# Designing a nanobody against a gammaproteobacterial dioxygenase

The target is a dioxygenase from Gammaproteobacteria, or possibly one domain of it.

Target sequence: MSTLPADLVDWLQTLMRAERAGARVMLDSLRQTDEPAVRRRLELLHQGEADSCRHLRACLERLGVQPDTGIGDFHASAMAIEDLELRFDFIGRGQRWVARQIRQRLPEIEAPWLREELQAVLRLHEDGEA

Starting nanobody (numbered sequentially along the chain): QVQLVESGGGPVEAGGSLRLSCAASGRGVEDYNLAWFRQAPGKEREFLSVLDWDRGSASIADSVKGRFTMSRDPAKITVYLQMNGLKPEDTAVYYCAARFIFNILGYDEPDKYADWGQGTQVTVSS

Predicted structure:
Amino acid sequence: MSTLPADLVDWLQTLMRAERAGARVMLDSLRQTDEPAVRRRLELLHQGEADSCRHLRACLERLGVQPDTGIGDFHASAMAIEDLELRFDFIGRGQRWVARQIRQRLPEIEAPWLREELQAVLRLHEDGEA
Amino acid sequence: QVQLVESGGGPVEAGGSLRLSCAASGRGVEDYNLAWFRQAPGKEREFLSVLDWDRGSASIADSVKGRFTMSRDPAKITVYLQMNGLKPEDTAVYYCAARFIFNILGYDEPDKYADWGQGTQVTVSS
């Protein structure tokens, strides 16, 4: 049974929360390492998350909805993983989750402008894994 | 929203074994970690184990380590709790619970779990 379109805003806010949490994780992780290759990887991931946030914000604003400011539990969970390689793996799982959310819902999206924004976010998650 | 249905409870003699099942269904069920809790009469819910569905690894509470084992059947989205060496103090209602795979802090805290099954009674006689 397909979910009614009325929950679209809640779903977009959930994605926005996830992307915001990811971006914060990258910034906080940068404060924990001086290794240049790791820092470059974090900077690229952060840019991808920031770009995704801009797309999702545009979606919410065009729908007349103010983006919420929550970050949620993903950030606290990721930062509790002290080993940066394990943290990267956790981040990668989060990115794949966002991609799956978009792939699963995209067939239900009728508005072409919304499909375009979501496809941009999807591409960032398919291309942005470091 | 995940729907959880426990089964396999019942009476058992001390020293015996039971295998509990929790069948999970619903949209996005693969995005949830599944856990076992129990609640004895007059007590708070006690964490027993949680399985990270994505990685397949489990955490087991020290109080039952060596006696209880958690496992899964990925084909059916079902987790199991194998309980061996049962004691009268294991008498309780056993619950399956679900939480989002990326909320990993407080995995042993019942209030961190959004979805719960109805519970299955295990009664261990001496």

However plausible they look, all structures and binding effects here are computed rather than measured.

## Candidate 1

The replacements D52E and F102L are disfavored by the calculation. In the starting nanobody, Asp52 of CDR2 forms a salt bridge with the target's Arg93, while Phe102 of CDR3 rests against the target's Phe74, Phe90, Arg93, Gly94 and Trp97. The candidate has no reliable pose. A longer acid could misplace the bridge, or leucine could fit that patch poorly. The start remains the working design.

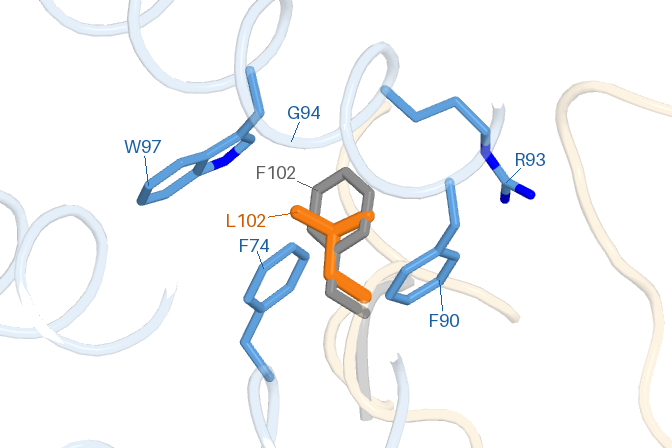
F102L beside target Phe74, Phe90 and Trp97, with the old side chain gray, the new one orange and target residues blue. Dashes in these pictures mark polar contacts in a single prediction; the description keeps to bonds found in a majority of the models.

## Candidate 2

With D31E and I101W, computed binding goes down. Asp31 in CDR1 normally hydrogen-bonds to the target's Trp97 and Gln101 and pairs with its Arg100, whereas Ile101 only grazes target Arg93. Both replacements add bulk and may cause crowding, but no dependable pose emerges to show where.

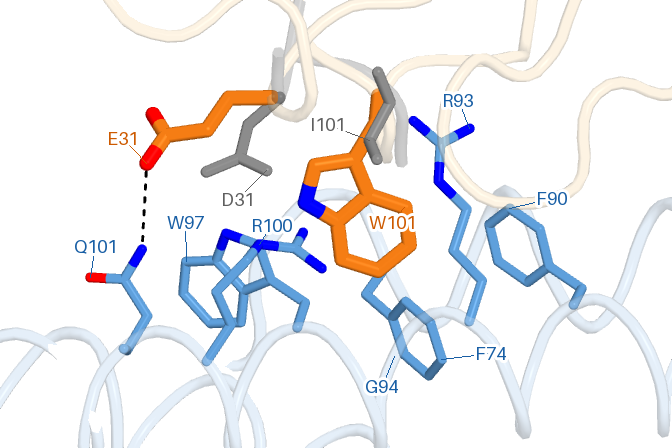
I101W and D31E near target Arg93, Trp97, Arg100 and Gln101.

## Candidate 3

R55D with A114S leaves predicted affinity about the same. Arg55 pairs with the target's Asp89 but also sits near its like-charged Arg93. Asp55 makes no lasting contact, nor does either residue at 114. Binder Asp52 and Asp54 lose their salt bridges to Arg93, while Trp53 gains contacts with target Ile81, Phe90 and Arg93. Gains and losses may cancel, and the working design stays.

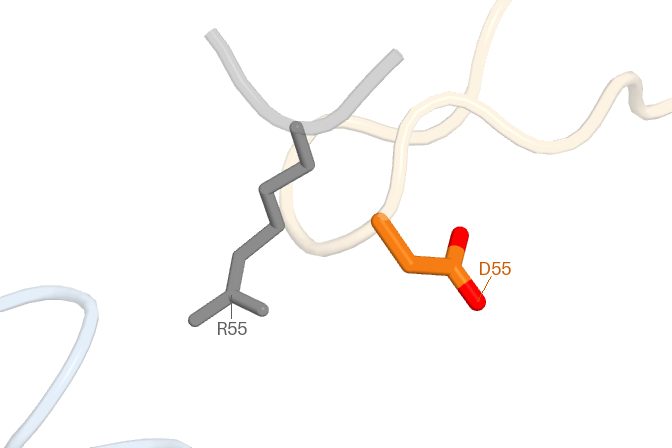
R55D, with the old binder overlaid on the new pose and no target residue near enough to draw.

## Candidate 4

Combining R55K and I104V is expected to reduce affinity sharply. Ile104 ordinarily lies against the target's Ser77, Ile81 and Phe90, and valine offers one carbon less to cover them. Lysine keeps the charge at 55 but changes its reach and geometry. With no trustworthy pose, either could be responsible.

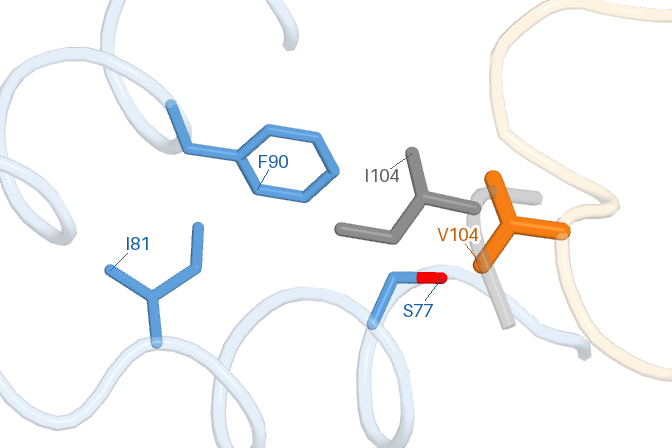
I104V beside target Ser77, Ile81 and Phe90.

## Candidate 5

The candidate carrying W53N and F102M is expected to be a stronger binder. Neither residue at 53 holds a steady contact. Met102 gives up the target's Trp97 but keeps Phe74, Phe90, Arg93, Gly94 and the backbone hydrogen bond to Ser77.

Nearby, binder Asp54 gains a salt bridge to Arg96, Glu30 leans on Arg100, and the Ile101 backbone bonds to Arg93, although Asp31 loses Gln101. Flexible methionine may let the loops settle better, but its effect cannot be separated from that of Asn53. This becomes the working design.

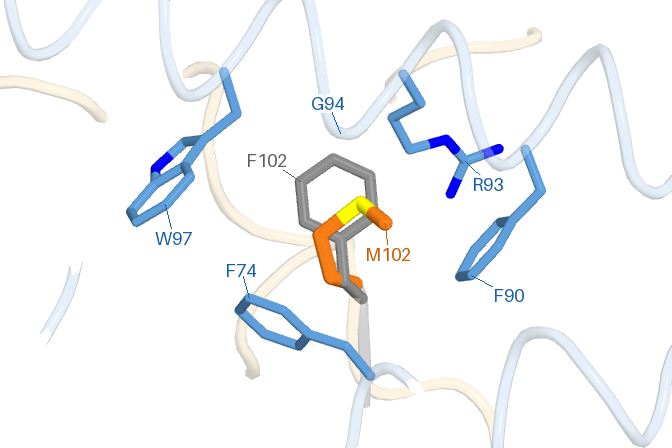
F102M among target Phe74, Phe90, Arg93, Gly94 and Trp97.

## Candidate 6

N33K together with F100Y is strongly disfavored by the calculation. Asn33 sits at the edge of the target's Arg93, so lysine there could bring charge repulsion. Phe100 lies against target Trp97, where an added hydroxyl might lack room or a partner. The model finds no convincing pose to test either idea.

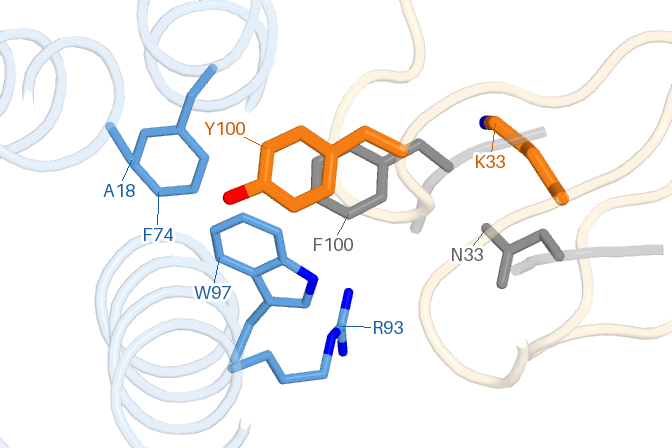
F100Y and N33K near target Ala18, Phe74, Arg93 and Trp97.

## Candidate 7

Computed binding goes down steeply with R55L and L105Y. Leucine removes the positive charge that position 55 holds near the target's Arg93, which seems harmless. Leu105, however, covers the target's Ala76, Ser77 and Ala80, a helical surface of small residues that may not accommodate tyrosine's ring. The pose is too uncertain to check.

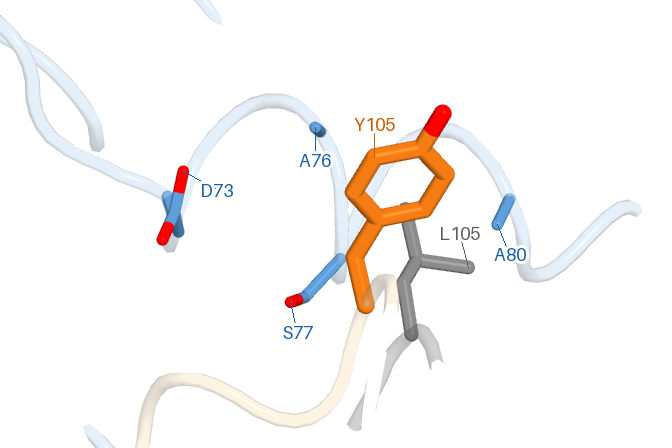
L105Y alongside target Asp73, Ala76, Ser77 and Ala80.

## Candidate 8

With D52N and M102P, the nanobody is far less likely to bind, by the model. Asparagine lacks the charge for the salt bridge to target Arg93. Proline removes methionine's reach and constrains a backbone that hydrogen-bonds to target Ser77. Either could explain why no credible pose is found.

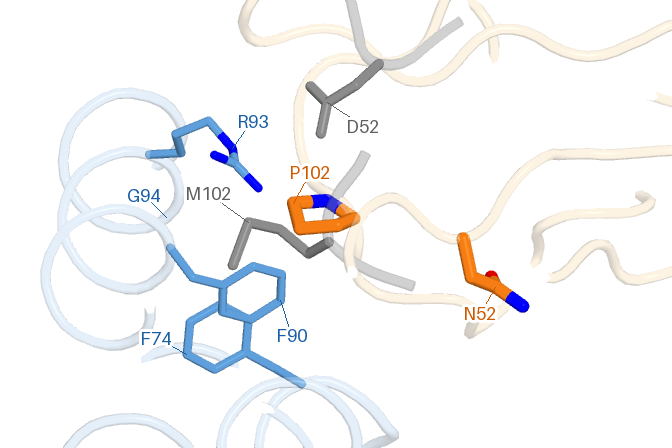
M102P and D52N near target Phe74, Phe90, Arg93 and Gly94.

## Candidate 9

N33D plus M102S is expected to give a much weaker binder. An acid near the target's Arg93 looks reasonable, but small, polar serine cannot cover target Phe74 and Phe90 as methionine does. Lost nonpolar contact is a plausible cause, though the pose is unresolved and Asp33 may contribute.

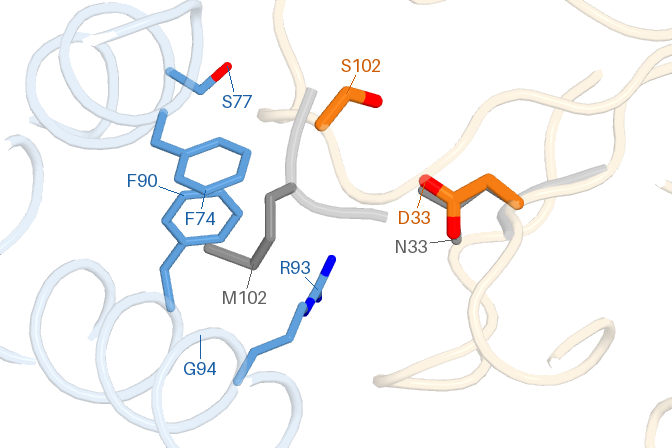
M102S and N33D, overlaid on the earlier design's pose, near target Phe74, Ser77, Phe90 and Arg93.

## Candidate 10

The pair R55L and I101F is expected to enhance affinity. Where Ile101 touches only the target's Arg93, Phe101 spans Phe74, Arg93, Gly94 and Trp97. Met102 leaves Phe90, Arg93 and Gly94 and picks up Trp97. Leu55 rests against target Asp89, removing a positive charge near Arg93, which gains a hydrogen bond from binder Asn33 and closer contact with Asp52.

Aromatic packing and relief of repulsion could both help. Since R55L works here, Tyr105 becomes the likelier problem in candidate 7. Both replacements enter the working design.

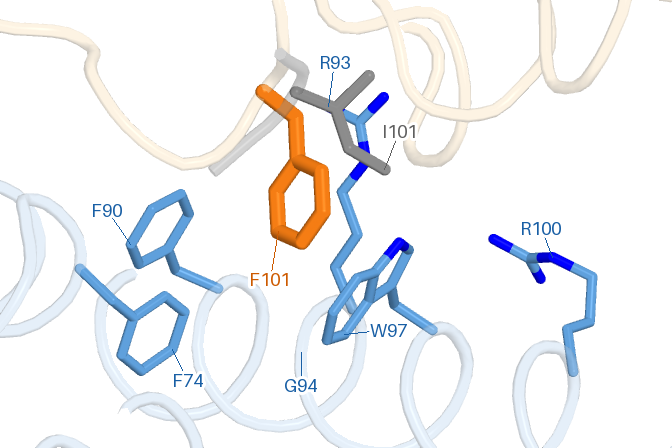
I101F among target Phe74, Phe90, Arg93, Gly94 and Trp97.

## Candidate 11

Introducing D54S and F101L makes computed binding go down. Ser54 touches the target's Ile81 but gives up aspartate's salt bridge to Arg96. Leu101 contacts only Arg93, and Met102 returns to Phe90, Arg93 and Gly94. The hydrogen bond from binder Asn33 also disappears. This partial reversal of candidate 10 suggests that the ring at 101 matters, although the lost acid may matter too.

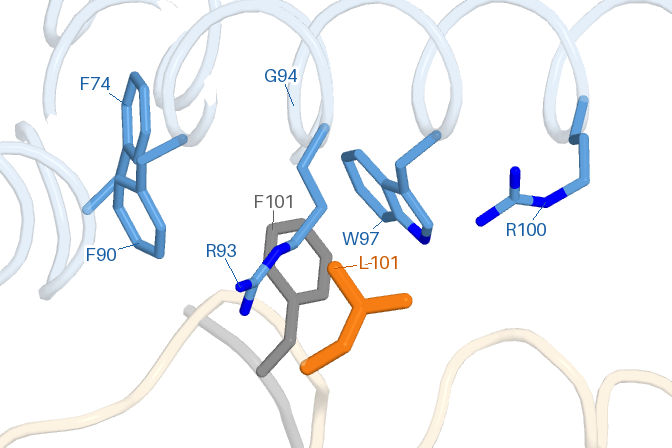
F101L near target Phe74, Arg93, Gly94 and Trp97.

## Candidate 12

By the model, E30R with F101W is less likely to bind. Trp101 keeps all of phenylalanine's partners and adds the target's Phe90, while binder Asp31 regains its bond to Gln101. Arg30, though, turns a salt bridge with target Arg100 into a meeting of like charges. That repulsion is the more obvious cost, but tryptophan also appears in the disfavored candidate 2, so it is not cleared.

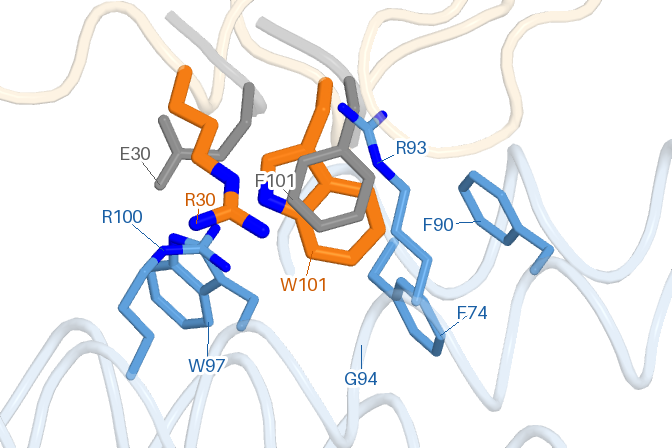
F101W and E30R near target Phe74, Phe90, Trp97 and Arg100.

## Candidate 13

A large drop in affinity is predicted for N53L and I104E. Position 53 only brushes the target's Arg93, before and after. Glu104 keeps the backbone bond to Ser77 and contact with Ser77 and Phe90, but loses Ile81. Placing a charge against this largely nonpolar patch probably costs more than that modest change in contacts suggests.

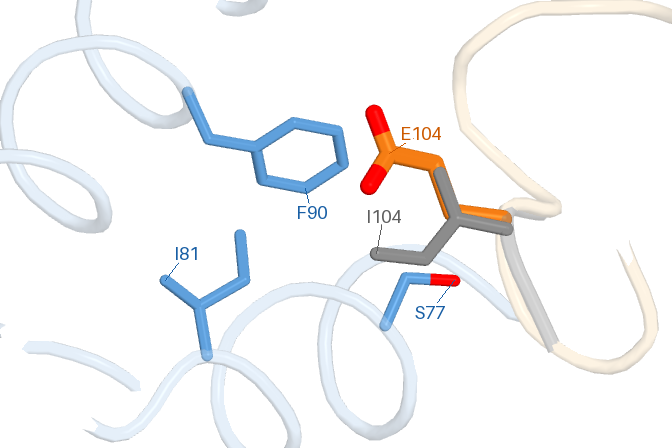
I104E beside target Ser77, Ile81 and Phe90.

## Candidate 14

The calculation disfavors I104S combined with L105I. Ser104 adds a hydrogen bond to the target's Ser77 but abandons Ile81 and Phe90. Ile105 extends its contact from Ala76 to Ser77 and Ala80. These gains apparently fail to repay the hydrophobic packing lost at 104.

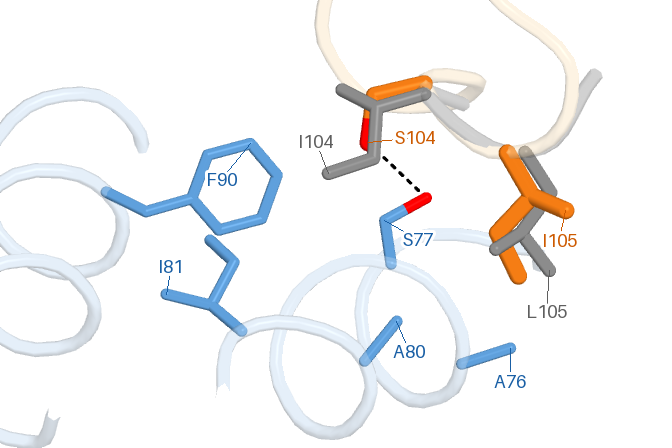
I104S and L105I along target Ala76, Ser77, Ala80, Ile81 and Phe90.

## Candidate 15

With D31E and Y32V, computed binding falls a long way. Glu31 retains aspartate's contacts with the target's Trp97 and Arg100 and adds a hydrogen bond to Trp97. Val32 loses tyrosine's faint touch on Arg93. The whole pose shifts, breaking the bonds from binder Asn33 to Arg93 and from Asp54 to Arg96. Tyr32 may support the loop's shape, though D31E is also present in the disfavored candidate 2.

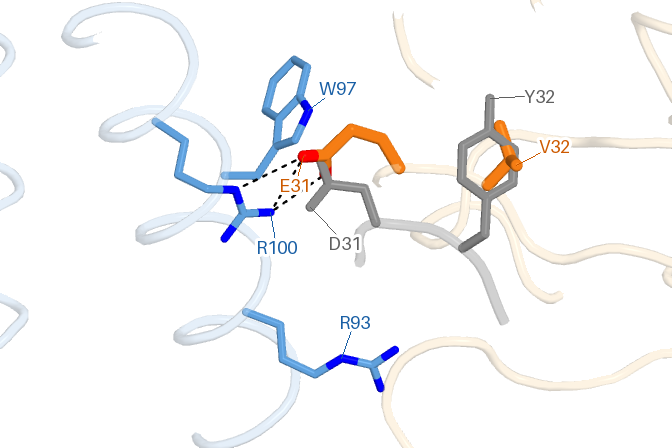
D31E and Y32V near target Arg93, Trp97 and Arg100.

## Candidate 16

Y32Q and D54E yield what is expected to be a weaker binder. Gln32, like tyrosine, hardly reaches the target's Arg93. Glu54 forms salt bridges with both Arg93 and Arg96, where aspartate bridges only to Arg96. These contacts do not explain the decline, though removing Tyr32 might again unsettle CDR1.

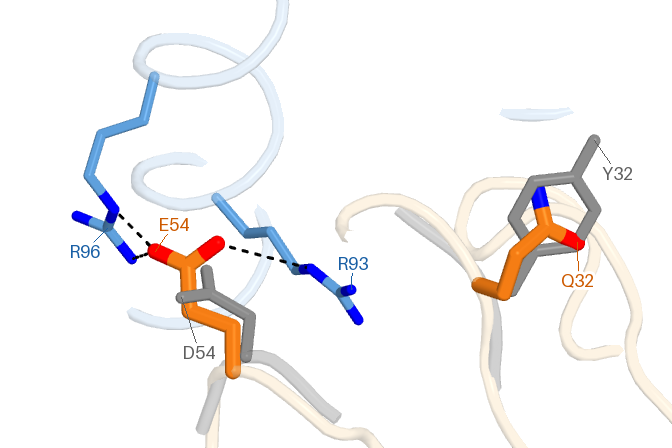
D54E and Y32Q beside target Arg93 and Arg96.

## Candidate 17

The replacements D52W and F101Y are heavily disfavored by the calculation. Tryptophan puts a bulky, neutral ring where Asp52 pairs with the target's Arg93. Tyrosine adds a hydroxyl to a ring already nestled against target Phe74, Gly94 and Trp97. No reliable pose remains, and either could be the cause.

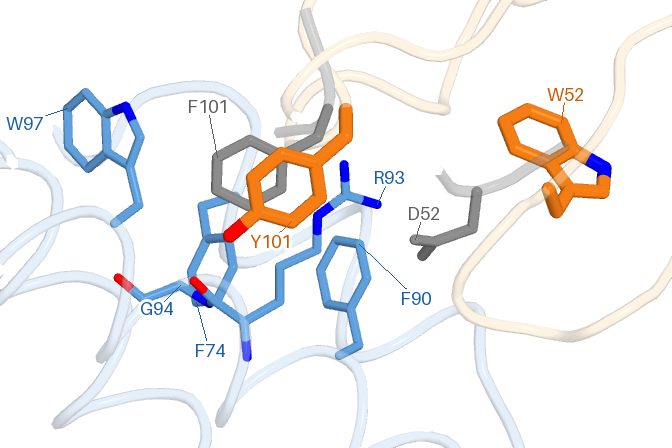
F101Y and D52W near target Phe74, Arg93, Gly94 and Trp97.

## Candidate 18

Pairing F101Y with I104S is expected to reduce affinity greatly. Serine again removes the side chain that covers the target's Ile81 and Phe90, and this time the pose cannot be placed with confidence. Candidate 14 keeps its pose with Ser104, while both Tyr101 candidates lose theirs, which suggests that the hydroxyl is poorly tolerated.

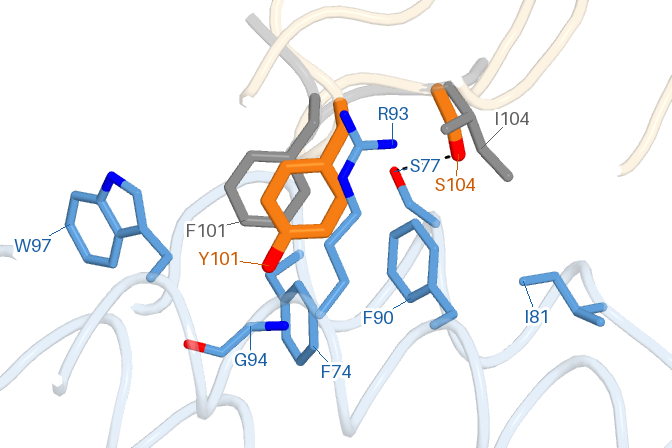
F101Y and I104S near target Phe74, Ser77, Ile81, Phe90 and Trp97.

## What this target wants from a binder

The best design is candidate 10, carrying W53N, R55L, I101F and F102M. It is predicted to bind much better than the start, with moderate confidence in the modelled interface.

Final sequence: QVQLVESGGGPVEAGGSLRLSCAASGRGVEDYNLAWFRQAPGKEREFLSVLDNDLGSASIADSVKGRFTMSRDPAKITVYLQMNGLKPEDTAVYYCAARFFMNILGYDEPDKYADWGQGTQVTVSS

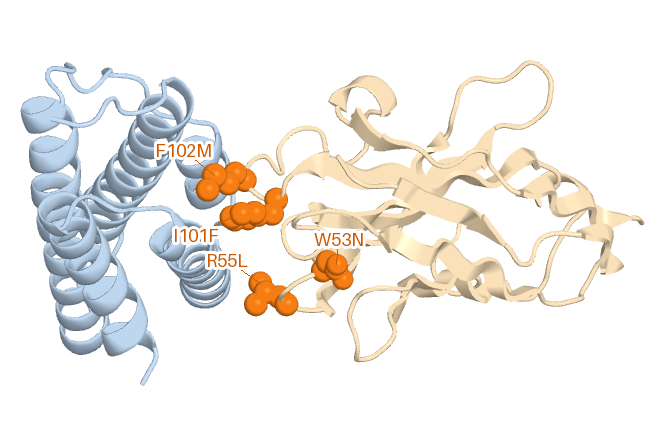
The final complex, with the target pale blue, the binder pale orange and side chains that differ from the start as orange spheres.

The predictions favor a hydrophobic CDR3 laid across the target's helices. Binder Phe100, Phe101 and Met102 together cover target Phe74, Gly94 and Trp97, Ile104 covers Ile81 and Phe90, and Leu105 rests on Ala76. The backbones at 102 and 104 hydrogen-bond to target Ser77, and Asn103 bonds to Asp73.

Around that core, they favor acids facing the target's arginines: Glu30 and Asp31 at Arg100, Asp52 at Arg93, and Asp54 at Arg96. Neutral Asn33 and Leu55 suit the surroundings of Arg93, and Tyr32 seems worth keeping despite its slight contact.

The calculations discourage new positive charges near those arginines, tyrosine at 100, 101 or 105, proline or serine at 102, and smaller or polar residues at 104. Because every candidate changes two positions, each of these preferences remains an inference.